Side-chain replacements in an antibody Fv against a Pseudomonas DUF1652 protein

The target is a DUF1652 domain-containing protein from Pseudomonas: MFLSALELRNIIESSFLPKRCQCTLTPELSMTIKVYSDRETDHLDLIKTGIDAKHLNGCREINELITELREDMQKRADVQPLHPDRKAL

The starting Fv, numbered sequentially along each chain: VH: QVQLVESGGNVVQPGRSLRLSCTASGFTVELYNIHWVRQAPDKGLEWVAIIQLLSDEKFYADSVKGRFTISRDNSKDTLYLQMNSLRAEDTAVYYCAKIDVTTDPLVNSPVWGQGTTVTVSS VL: DIQMTQSPSTLSASVGDRVTITCRASQSVRSWLAWYQQKPGKAPKLLIYKASSLESGVPSRFSGSGSGTEFTLTISGLQPDDFATYYCQQQYSLATFGQGTKVEIK

Predicted starting complex, target first:
């Protein structure tokens, strides 16, 4: 299955329920993903820049990326649970 | 061409179970977040459940947690809502809907089914 | 967990009137708010997405404004076809709907 850049961004943005996600893509296919906190709307739980989107062509590759990003968010939450006023990057 | 069709609504007694189906045509159901939304007679819309695209993660309204289960069969482009321990307040028209909005307006066209009616009464 | 409160619950207006419906969120939803129109026996119809963007095919007399916690839907020059119930829906985290506003034509 081949996905357009628009389809890719929409799939990524819909992959982090219950959290809002914003995905942007440069003409060079460099992707930035921001995942907003569902508890504090001005905070980011994750920001990842410089993602190479050239090879995100199917469900497997996209799901692997999303899984990695969810693990990164969980690792951040586990390390920083005692800072209630922590701000996103 | 893009369509969602609900089925399985019925009249049942309290405490019984019922399974609703939502069949998609014209798109791949696995690639979209699909919601169940219900509307009791002469009442407003109430969000019920969602199954997340690809990962199958599931979320429920507090009013149905523990009683309802959403699932997806990607080979049939079909979602299910298993409703257990039904109560009179679950009486509603049940819709499935592709209604998530992203930043790209070209893919923000919503799809609603026409609904299937569940009546829970003694 | 985001609660959506609409006001008024019912309003009566004449053809040609300007009507305003308000929706308030329990926490900021930024601009992630939609407005729907629903007529009896029909599924909801999207009017406005992203707080202020008009859906294709929707008459320009409908407009939306607001951000954060407070939003409005305005119908300028009410028409007979606008007799319906209107819902706001936040789309910031999952989905929750306002309780609805019934617009009755005098």
């Amino acid at each position: 299955m081949f996905l357009s850049a628009l389809e890719l961004r929409n799939i990524i943005e819909s992959s982090f329920l219950p959290k809002r996600c914003q995905c942007t893509l440069t003409p060079e296919l460099s992707m930035t993903i921001k995942v907003y906190s569902d508890r504090e709307t001005d905070h980011l739980d994750l920001i990842k820049t410089g993602i190479d989107a050239k090879h995100l062509n199917g469900c497997r590759e996209i799901n692997e990326l999303i899984t990695e990003l969810r693990e990164d968010m969980q690792k951040r939450a586990d390390v920083q649970p005692l800072h209630p006023d922590r701000k996103a990057l | 061409q893009v369509q969602l069709v609900e089925s399985g609504g019925n009249v049942v007694q309290p405490g019984r179970s019922l399974r609703l189906s939502c069949t998609a045509s014209g798109f791949t159901v696995e690639l979209y977040n699909i919601h169940w939304v219900r509307q009791a007679p002469d009442k407003g819309l109430e969000w019920v459940a969602i199954i997340q695209l690809l990962s199958d993660e599931k979320f429920y309204a507090d009013s149905v947690k523990g009683r309802f289960t959403i699932s997806r069969d990607n080979s049939k482009d079909t979602l299910y809502l298993q409703m257990n321990s039904l109560r009179a307040e679950d009486t509603a028209v049940y819709y499935c809907a592709k209604i998530d909005v992203t930043t790209d307006p070209l893919v923000n066209s919503p799809v609603w089914g026409q609904g299937t009616t569940v009546t829970v009464s003694s | 967990d985001i609660q959506m409160t609409q006001s008024p619950s019912t309003l009566s207006a004449s053809v040609g009137d300007r009507v305003t419906i308000t929706c308030r969120a329990s926490q900021s939803v930024r601009s992630w708010l939609a407005w729907y129109q629903q007529k009896p026996g029909k599924a909801p119809k999207l009017l406005i997405y992203k707080a202020s963007s008009l859906e294709s095919g929707v008459p320009s007399r409908f407009s939306g404004s607001g951000s954060g916690t407070e939003f409005t839907l305005t119908i300028s020059g009410l028409q007979p076809d606008d007799f319906a119930t209107y819902y706001c829906q936040q789309q910031y985290s999952l989905a929750t709907f306002g309780q609805g506003t019934k617009v009755e034509i005098k």

All structures and binding changes here are computed predictions, not laboratory measurements.

1. VH N33H + L54R + F59Y is predicted to impair binding severely. In the starting design, VH Asn33 hydrogen-bonds to the backbone of target Ser14, VH Leu54 rests on target Cys59, and VH Phe59 covers target Leu17 and Pro18. The variant cannot be placed reliably, so the damage cannot be traced to any one replacement.

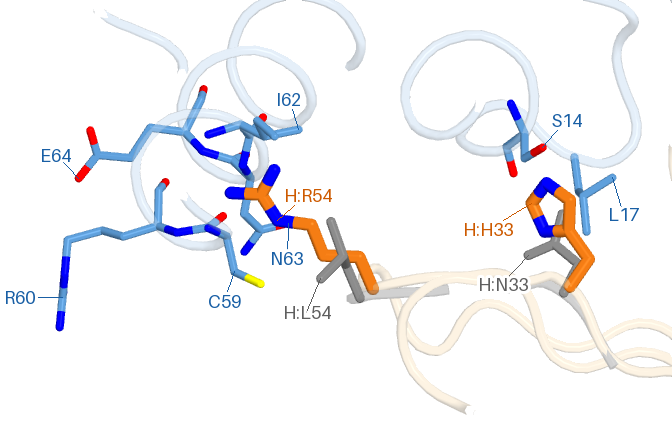
VH L54R and N33H laid onto the earlier pose near target Ser14, Cys59 and Ile62, with old side chains gray, new ones orange and target residues blue. Here and below, any dashes link polar atoms that lie close in one sampled model; only those that persist from model to model count as bonds in the text.

2. VH L31R + F59S + VL S93T also scores far below the starting design. VH Leu31 lies against target Met1, and VL Ser93 bonds to the backbone of target Pro18. The new complex is too uncertain to read, but exchanging the greasy VH Leu31 and Phe59 for a charge and a small hydroxyl plausibly costs hydrophobic contact.

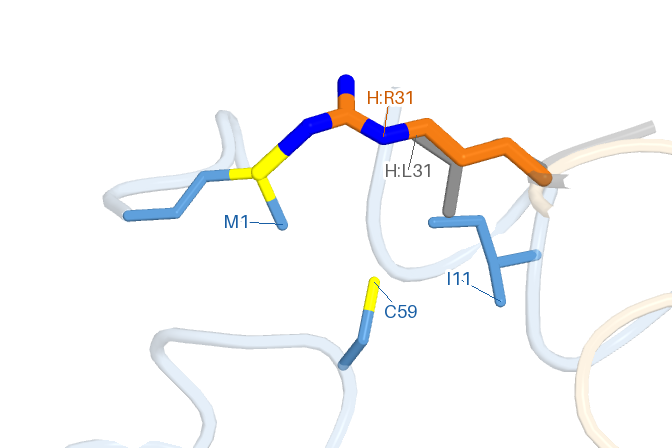
VH L31R with target Met1, Ile11 and Cys59.

3. VH L106P leaves predicted affinity essentially unchanged. Neither leucine nor proline at this CDR-H3 position keeps steady contact with the target, and nearby gains and losses appear to cancel. The starting design stays.

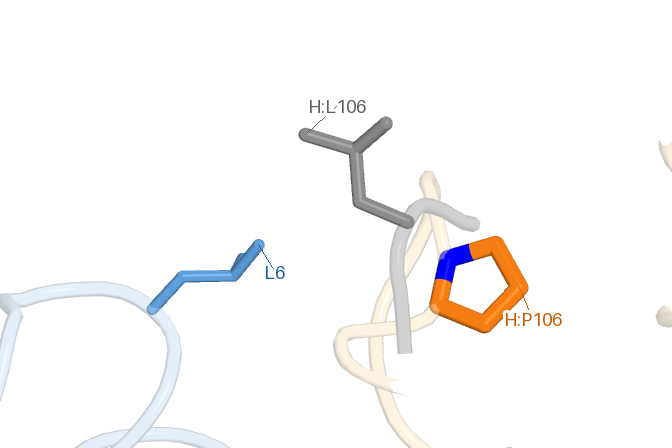
VH L106P with target Leu6.

4. VH D104G is expected to enhance affinity. The aspartate sat against target Leu6, whereas glycine only grazes target Arg9. Elsewhere, VH Leu31 gains contact with target Ile11 and Cys59. Removing a carboxylate from beside a nonpolar side chain may help, as may letting CDR-H3 settle differently. This becomes the working design.

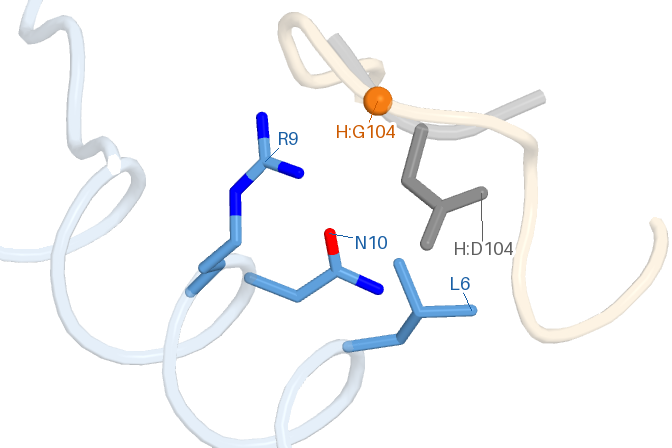
VH D104G with target Leu6, Arg9 and Asn10.

5. VH Q52Y + L53Q + VL S93W is expected to reduce affinity sharply. VH Gln52 bonds to the backbone of target Ser14 and Leu17, VH Leu53 sits on target Ser14 and Ser15, and VL Ser93 now just brushes target Pro18. No dependable arrangement emerges for the variant, though the added aromatic bulk may be hard to accommodate.

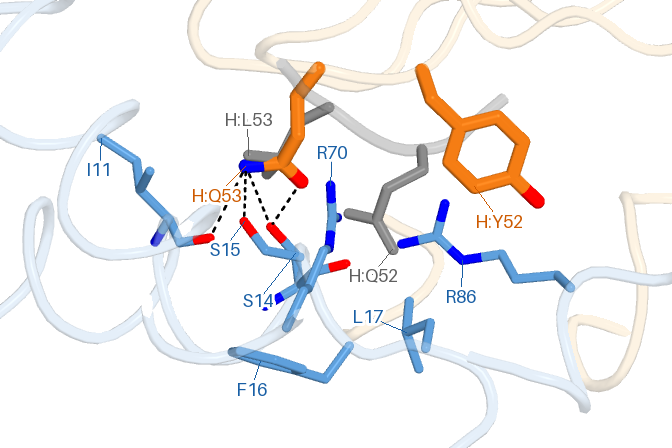
VH L53Q and Q52Y with target Ser14, Ser15 and Leu17.

6. VH L53F on its own scores far below the working design. Leucine fits against target Ser14 and Ser15, at the end of a helix, but with phenylalanine the Fv has no convincing position on the target. Both residues are hydrophobic, so the ring's size or shape is the likely problem.

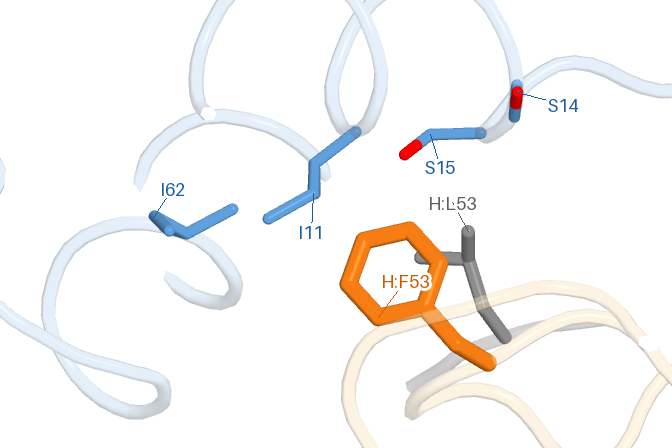
VH L53F with target Ile11, Ser14, Ser15 and Ile62.

7. VH Q52I + L54F + D100E is predicted to improve binding. VH Ile52 gives up the glutamine's hydrogen bonds but keeps contact with target Leu17. VH Phe54 extends the leucine's packing on target Ile62 and Asn63 to Ile66, and its backbone bonds to target Arg70. VH Glu100 reaches target Asn10 with a hydrogen bond, where the shorter aspartate only skimmed target Ser14. Wider nonpolar coverage and longer polar reach could both contribute, and all three replacements enter the working design.

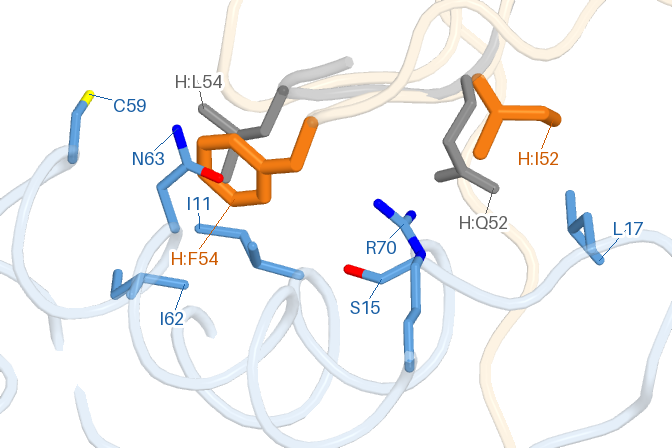
VH L54F and Q52I with target Leu17, Ile62, Asn63 and Arg70.

8. With VH E57K + F59M + T102R, predicted affinity drops steeply. VH Lys57 gains a bond to the backbone of target Leu17, and VH Met59 touches Leu17 as well as Pro18. However, VH Arg102 loses the threonine's hydrogen bond and packing with target Asn10, while VH Glu100 and Thr103 lose their bonds to target Asn10 and Glu13. The disrupted CDR-H3 network probably outweighs the CDR-H2 gains.

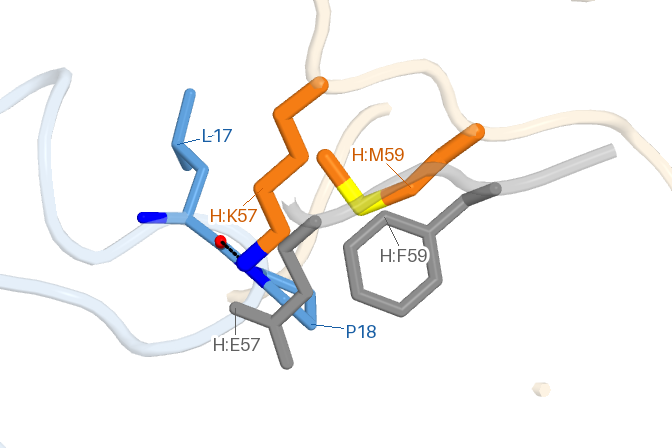
VH F59M and E57K with target Leu17 and Pro18.

9. VH V101F + VL R30S + Q91Y scores below the working design. VH Phe101 packs against target Leu17 and makes a backbone bond to target Ser14, more than valine managed. Both VL positions lose their faint contacts, Arg30 with target Thr41 and Asp42, and Gln91 with target Arg20. The backbone bonds from VH Leu53 and Phe54 to target Arg70 also disappear, and it is unclear which change matters most.

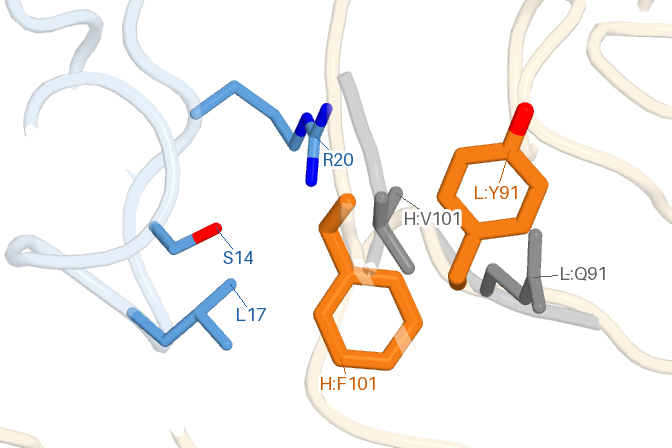
VH V101F and VL Q91Y with target Ser14, Leu17 and Arg20.

10. A large loss of binding is predicted for VH L31R + L53N + VL L94N. Each removes a leucine from the interface: VH Leu31 from target Ile11 and Cys59, VH Leu53 from target Ser14 and Ser15, and VL Leu94 from target Pro18. The variant's placement is unresolved. Arginine at VH 31 also featured in step 2, which makes it a suspect, although it is never tested alone.

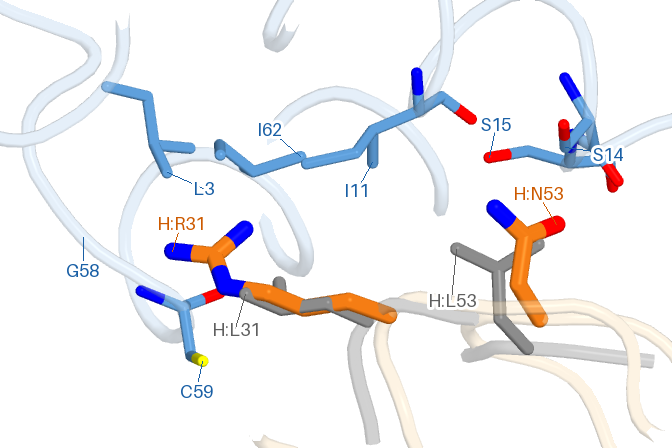
VH L53N and L31R laid onto the earlier pose near target Ile11, Ser14, Ser15 and Cys59.

11. VH V101D is expected to reduce affinity. Valine lies only loosely near target Ser14 and Arg20. Aspartate touches target Leu17 and makes a backbone bond to Arg20, but forms no salt bridge, and VH Asn108 loses its bond to target Glu7. An unpaired charge beside a leucine may cost more than the new contacts return.

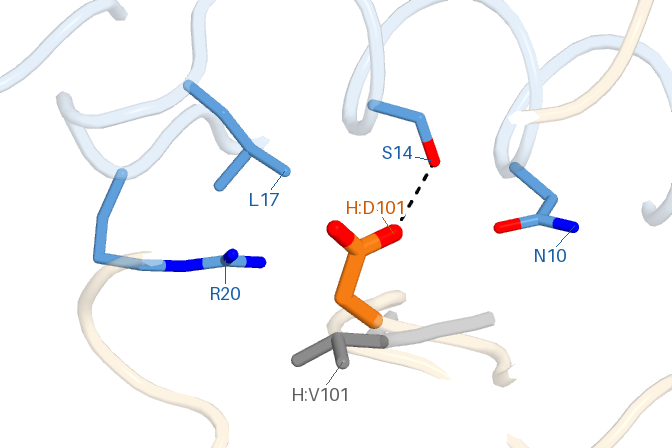
VH V101D with target Ser14, Leu17 and Arg20.

12. VH N33G + F54M + P105A is predicted to impair binding heavily. Glycine cannot supply the VH Asn33 side-chain bond to the backbone of target Ser14. VH Met54 still finds target Ile62 and Ile66 and adds Ile11, but lacks the contacts with target Asn63 and Arg70. VH Ala105 loses the proline's light touch on target Arg9 and Asn10. A missing polar anchor and looser loops are both plausible causes.

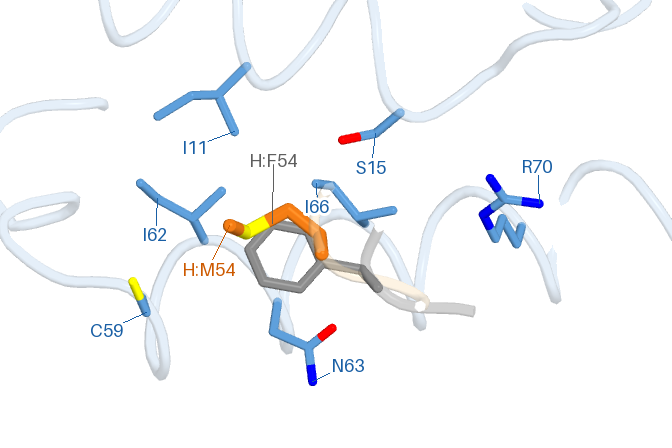
VH F54M with target Ile11, Ile62, Asn63 and Ile66.

13. VH L31T + T102D + G104S scores far below the working design, and the Fv shifts on the target. VH Thr31 fails to hold the leucine's contacts with target Ile11 and Cys59, and VH Asp102 lets go of target Asn10. VH Ser104 does hydrogen-bond to target Arg9, which glycine only grazed, but that apparently cannot offset the losses.

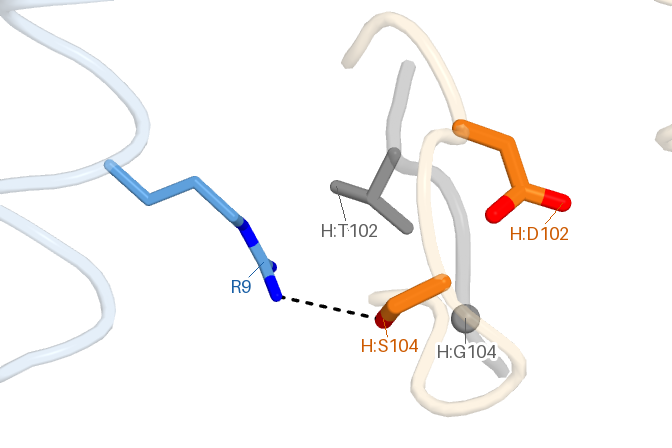
VH T102D and G104S near target Arg9, with the old binder laid onto the new pose.

14. VH L31I + L53F + F59Y is expected to reduce affinity greatly. The original residues contact target Ile11 and Cys59, Ser14 and Ser15, and Pro18, respectively, while the variant gives no trustworthy complex. VH L53F was enough to do this in step 6, so little can be learned about its conservative partners.

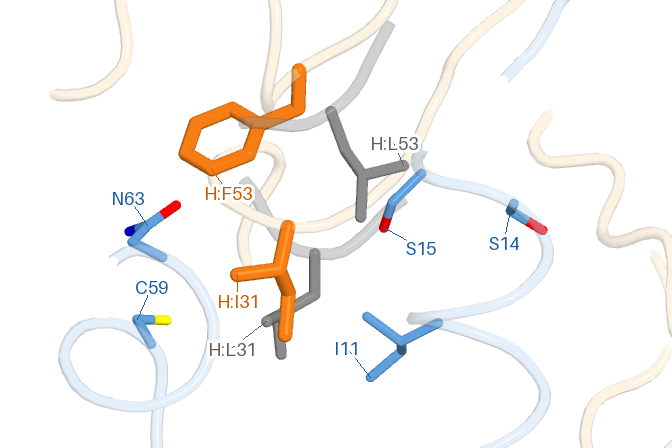
VH L53F and L31I with target Ile11, Ser14, Ser15 and Cys59.

15. VH V107G is predicted to impair binding. Valine packs against target Leu6, which glycine scarcely reaches, and both VH Tyr32 and Asn108 lose their hydrogen bonds to target Glu7. This small hydrophobic side chain seems to cover Leu6 while also steadying the polar contacts nearby.

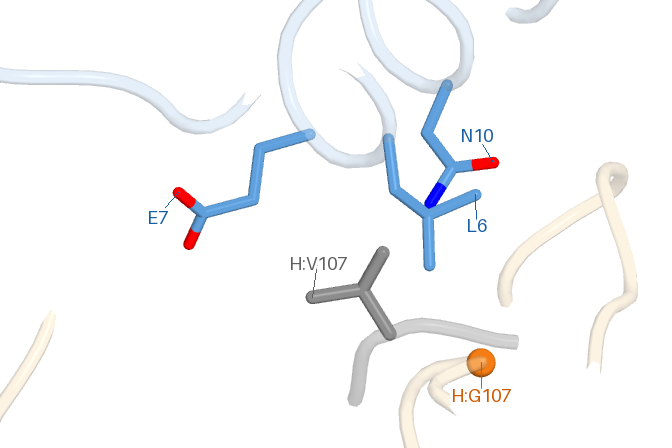
VH V107G with target Leu6, Glu7 and Asn10.

16. VH Y32H + L53F + F59N lands far below the working design in predicted binding. It removes the tyrosine hydroxyl that bonds to target Glu7 and the ring that covers target Pro18. The Fv's position is again uncertain, and the phenylalanine at VH 53 could account for that by itself.

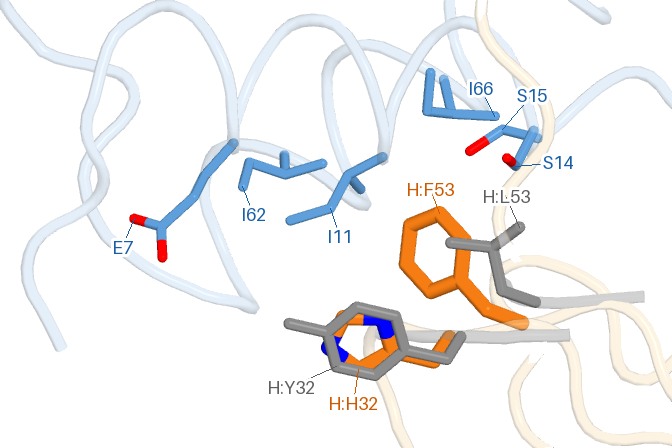
VH L53F and Y32H with target Glu7, Ile11, Ser14 and Ser15.

17. VH L53N + T103E + G104S is expected to enhance affinity. VH Asn53 hydrogen-bonds to target Ser15 and the backbone of Ile11, where leucine's side chain could only pack. VH Glu103 loses the threonine's side-chain bond to target Glu13 but keeps the backbone bond and the contact with target Gln22. VH Ser104 now bonds to target Arg9 and Glu13. These gains seem to outweigh the lost bonds from VH Phe54 to target Arg70 and VH Glu100 to target Asn10. L53N and G104S appeared in the unfavorable steps 10 and 13, suggesting that their partners there did the harm. All three replacements join the working design.

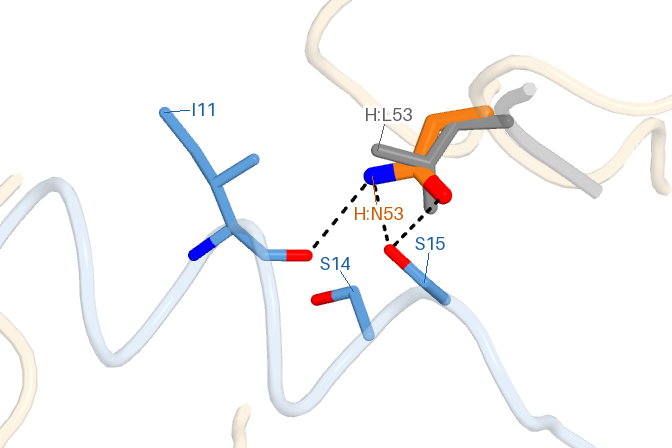
VH L53N with target Ile11, Ser14 and Ser15.

18. VH F54L + P105D + VL Y92K is predicted to impair binding substantially. VH Phe54 spans target Ile11, Cys59, Ile62 and Asn63, whereas leucine keeps only Asn63 and adds a backbone bond to target Arg70. VH Asp105 gives up the proline's packing on target Leu6 and its backbone bond to target Asn10. VL 92 is marginal as either residue, though VL Arg30 ends up near the like charge of target Arg20. Lost hydrophobic coverage is a likely contributor.

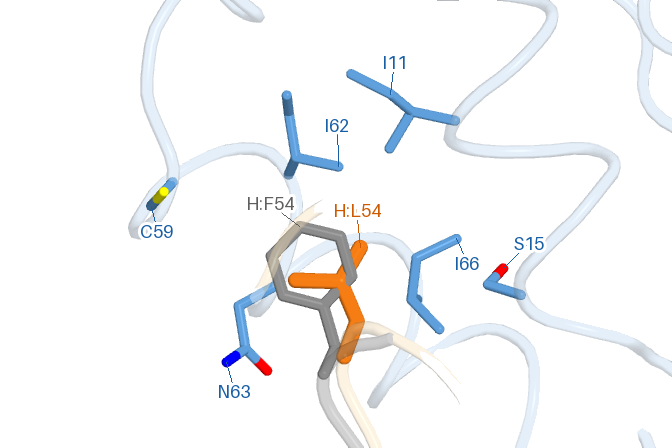
VH F54L with target Ile11, Cys59, Ile62 and Asn63.

The best design overall comes from step 17 and scores far above the start, with a confidently predicted interface. It carries VH Q52I + L53N + L54F + D100E + T103E + D104S: VH: QVQLVESGGNVVQPGRSLRLSCTASGFTVELYNIHWVRQAPDKGLEWVAIIINFSDEKFYADSVKGRFTISRDNSKDTLYLQMNSLRAEDTAVYYCAKIEVTESPLVNSPVWGQGTTVTVSS VL: DIQMTQSPSTLSASVGDRVTITCRASQSVRSWLAWYQQKPGKAPKLLIYKASSLESGVPSRFSGSGSGTEFTLTISGLQPDDFATYYCQQQYSLATFGQGTKVEIK

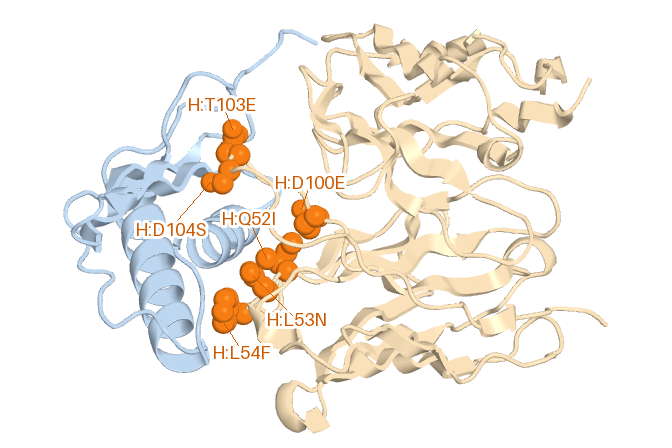
The whole final complex, with the target pale blue, the binder pale orange and side chains that differ from the start as orange spheres.

The predictions favor a VH-dominated interface with hydrophobic cover around a polar center. The target patch of Ile11, Cys59 and Ile62 suits leucine at VH 31 and an aromatic ring at VH 54. VH Ile52 and Phe59 cover target Leu17 and Pro18, and VH Pro105 and Val107 cover target Leu6. Along the target helix from Glu7 to Ser15, the preference is mostly for compact, uncharged hydrogen-bonding groups: VH Asn33, Asn53, Thr102 and Ser104, with Tyr32 and Asn108 holding target Glu7. VL contributes Trp32 and Gln91 at target Arg20, and Arg30 at target Thr41.

The clearest things to avoid, each tested alone, are phenylalanine at VH 53, aspartate at VH 101 or 104, and glycine at VH 107. The predictions also lean against polar residues at VH 31, charges at VH 102 and giving up the ring at VH 54, though that evidence comes only from combined replacements.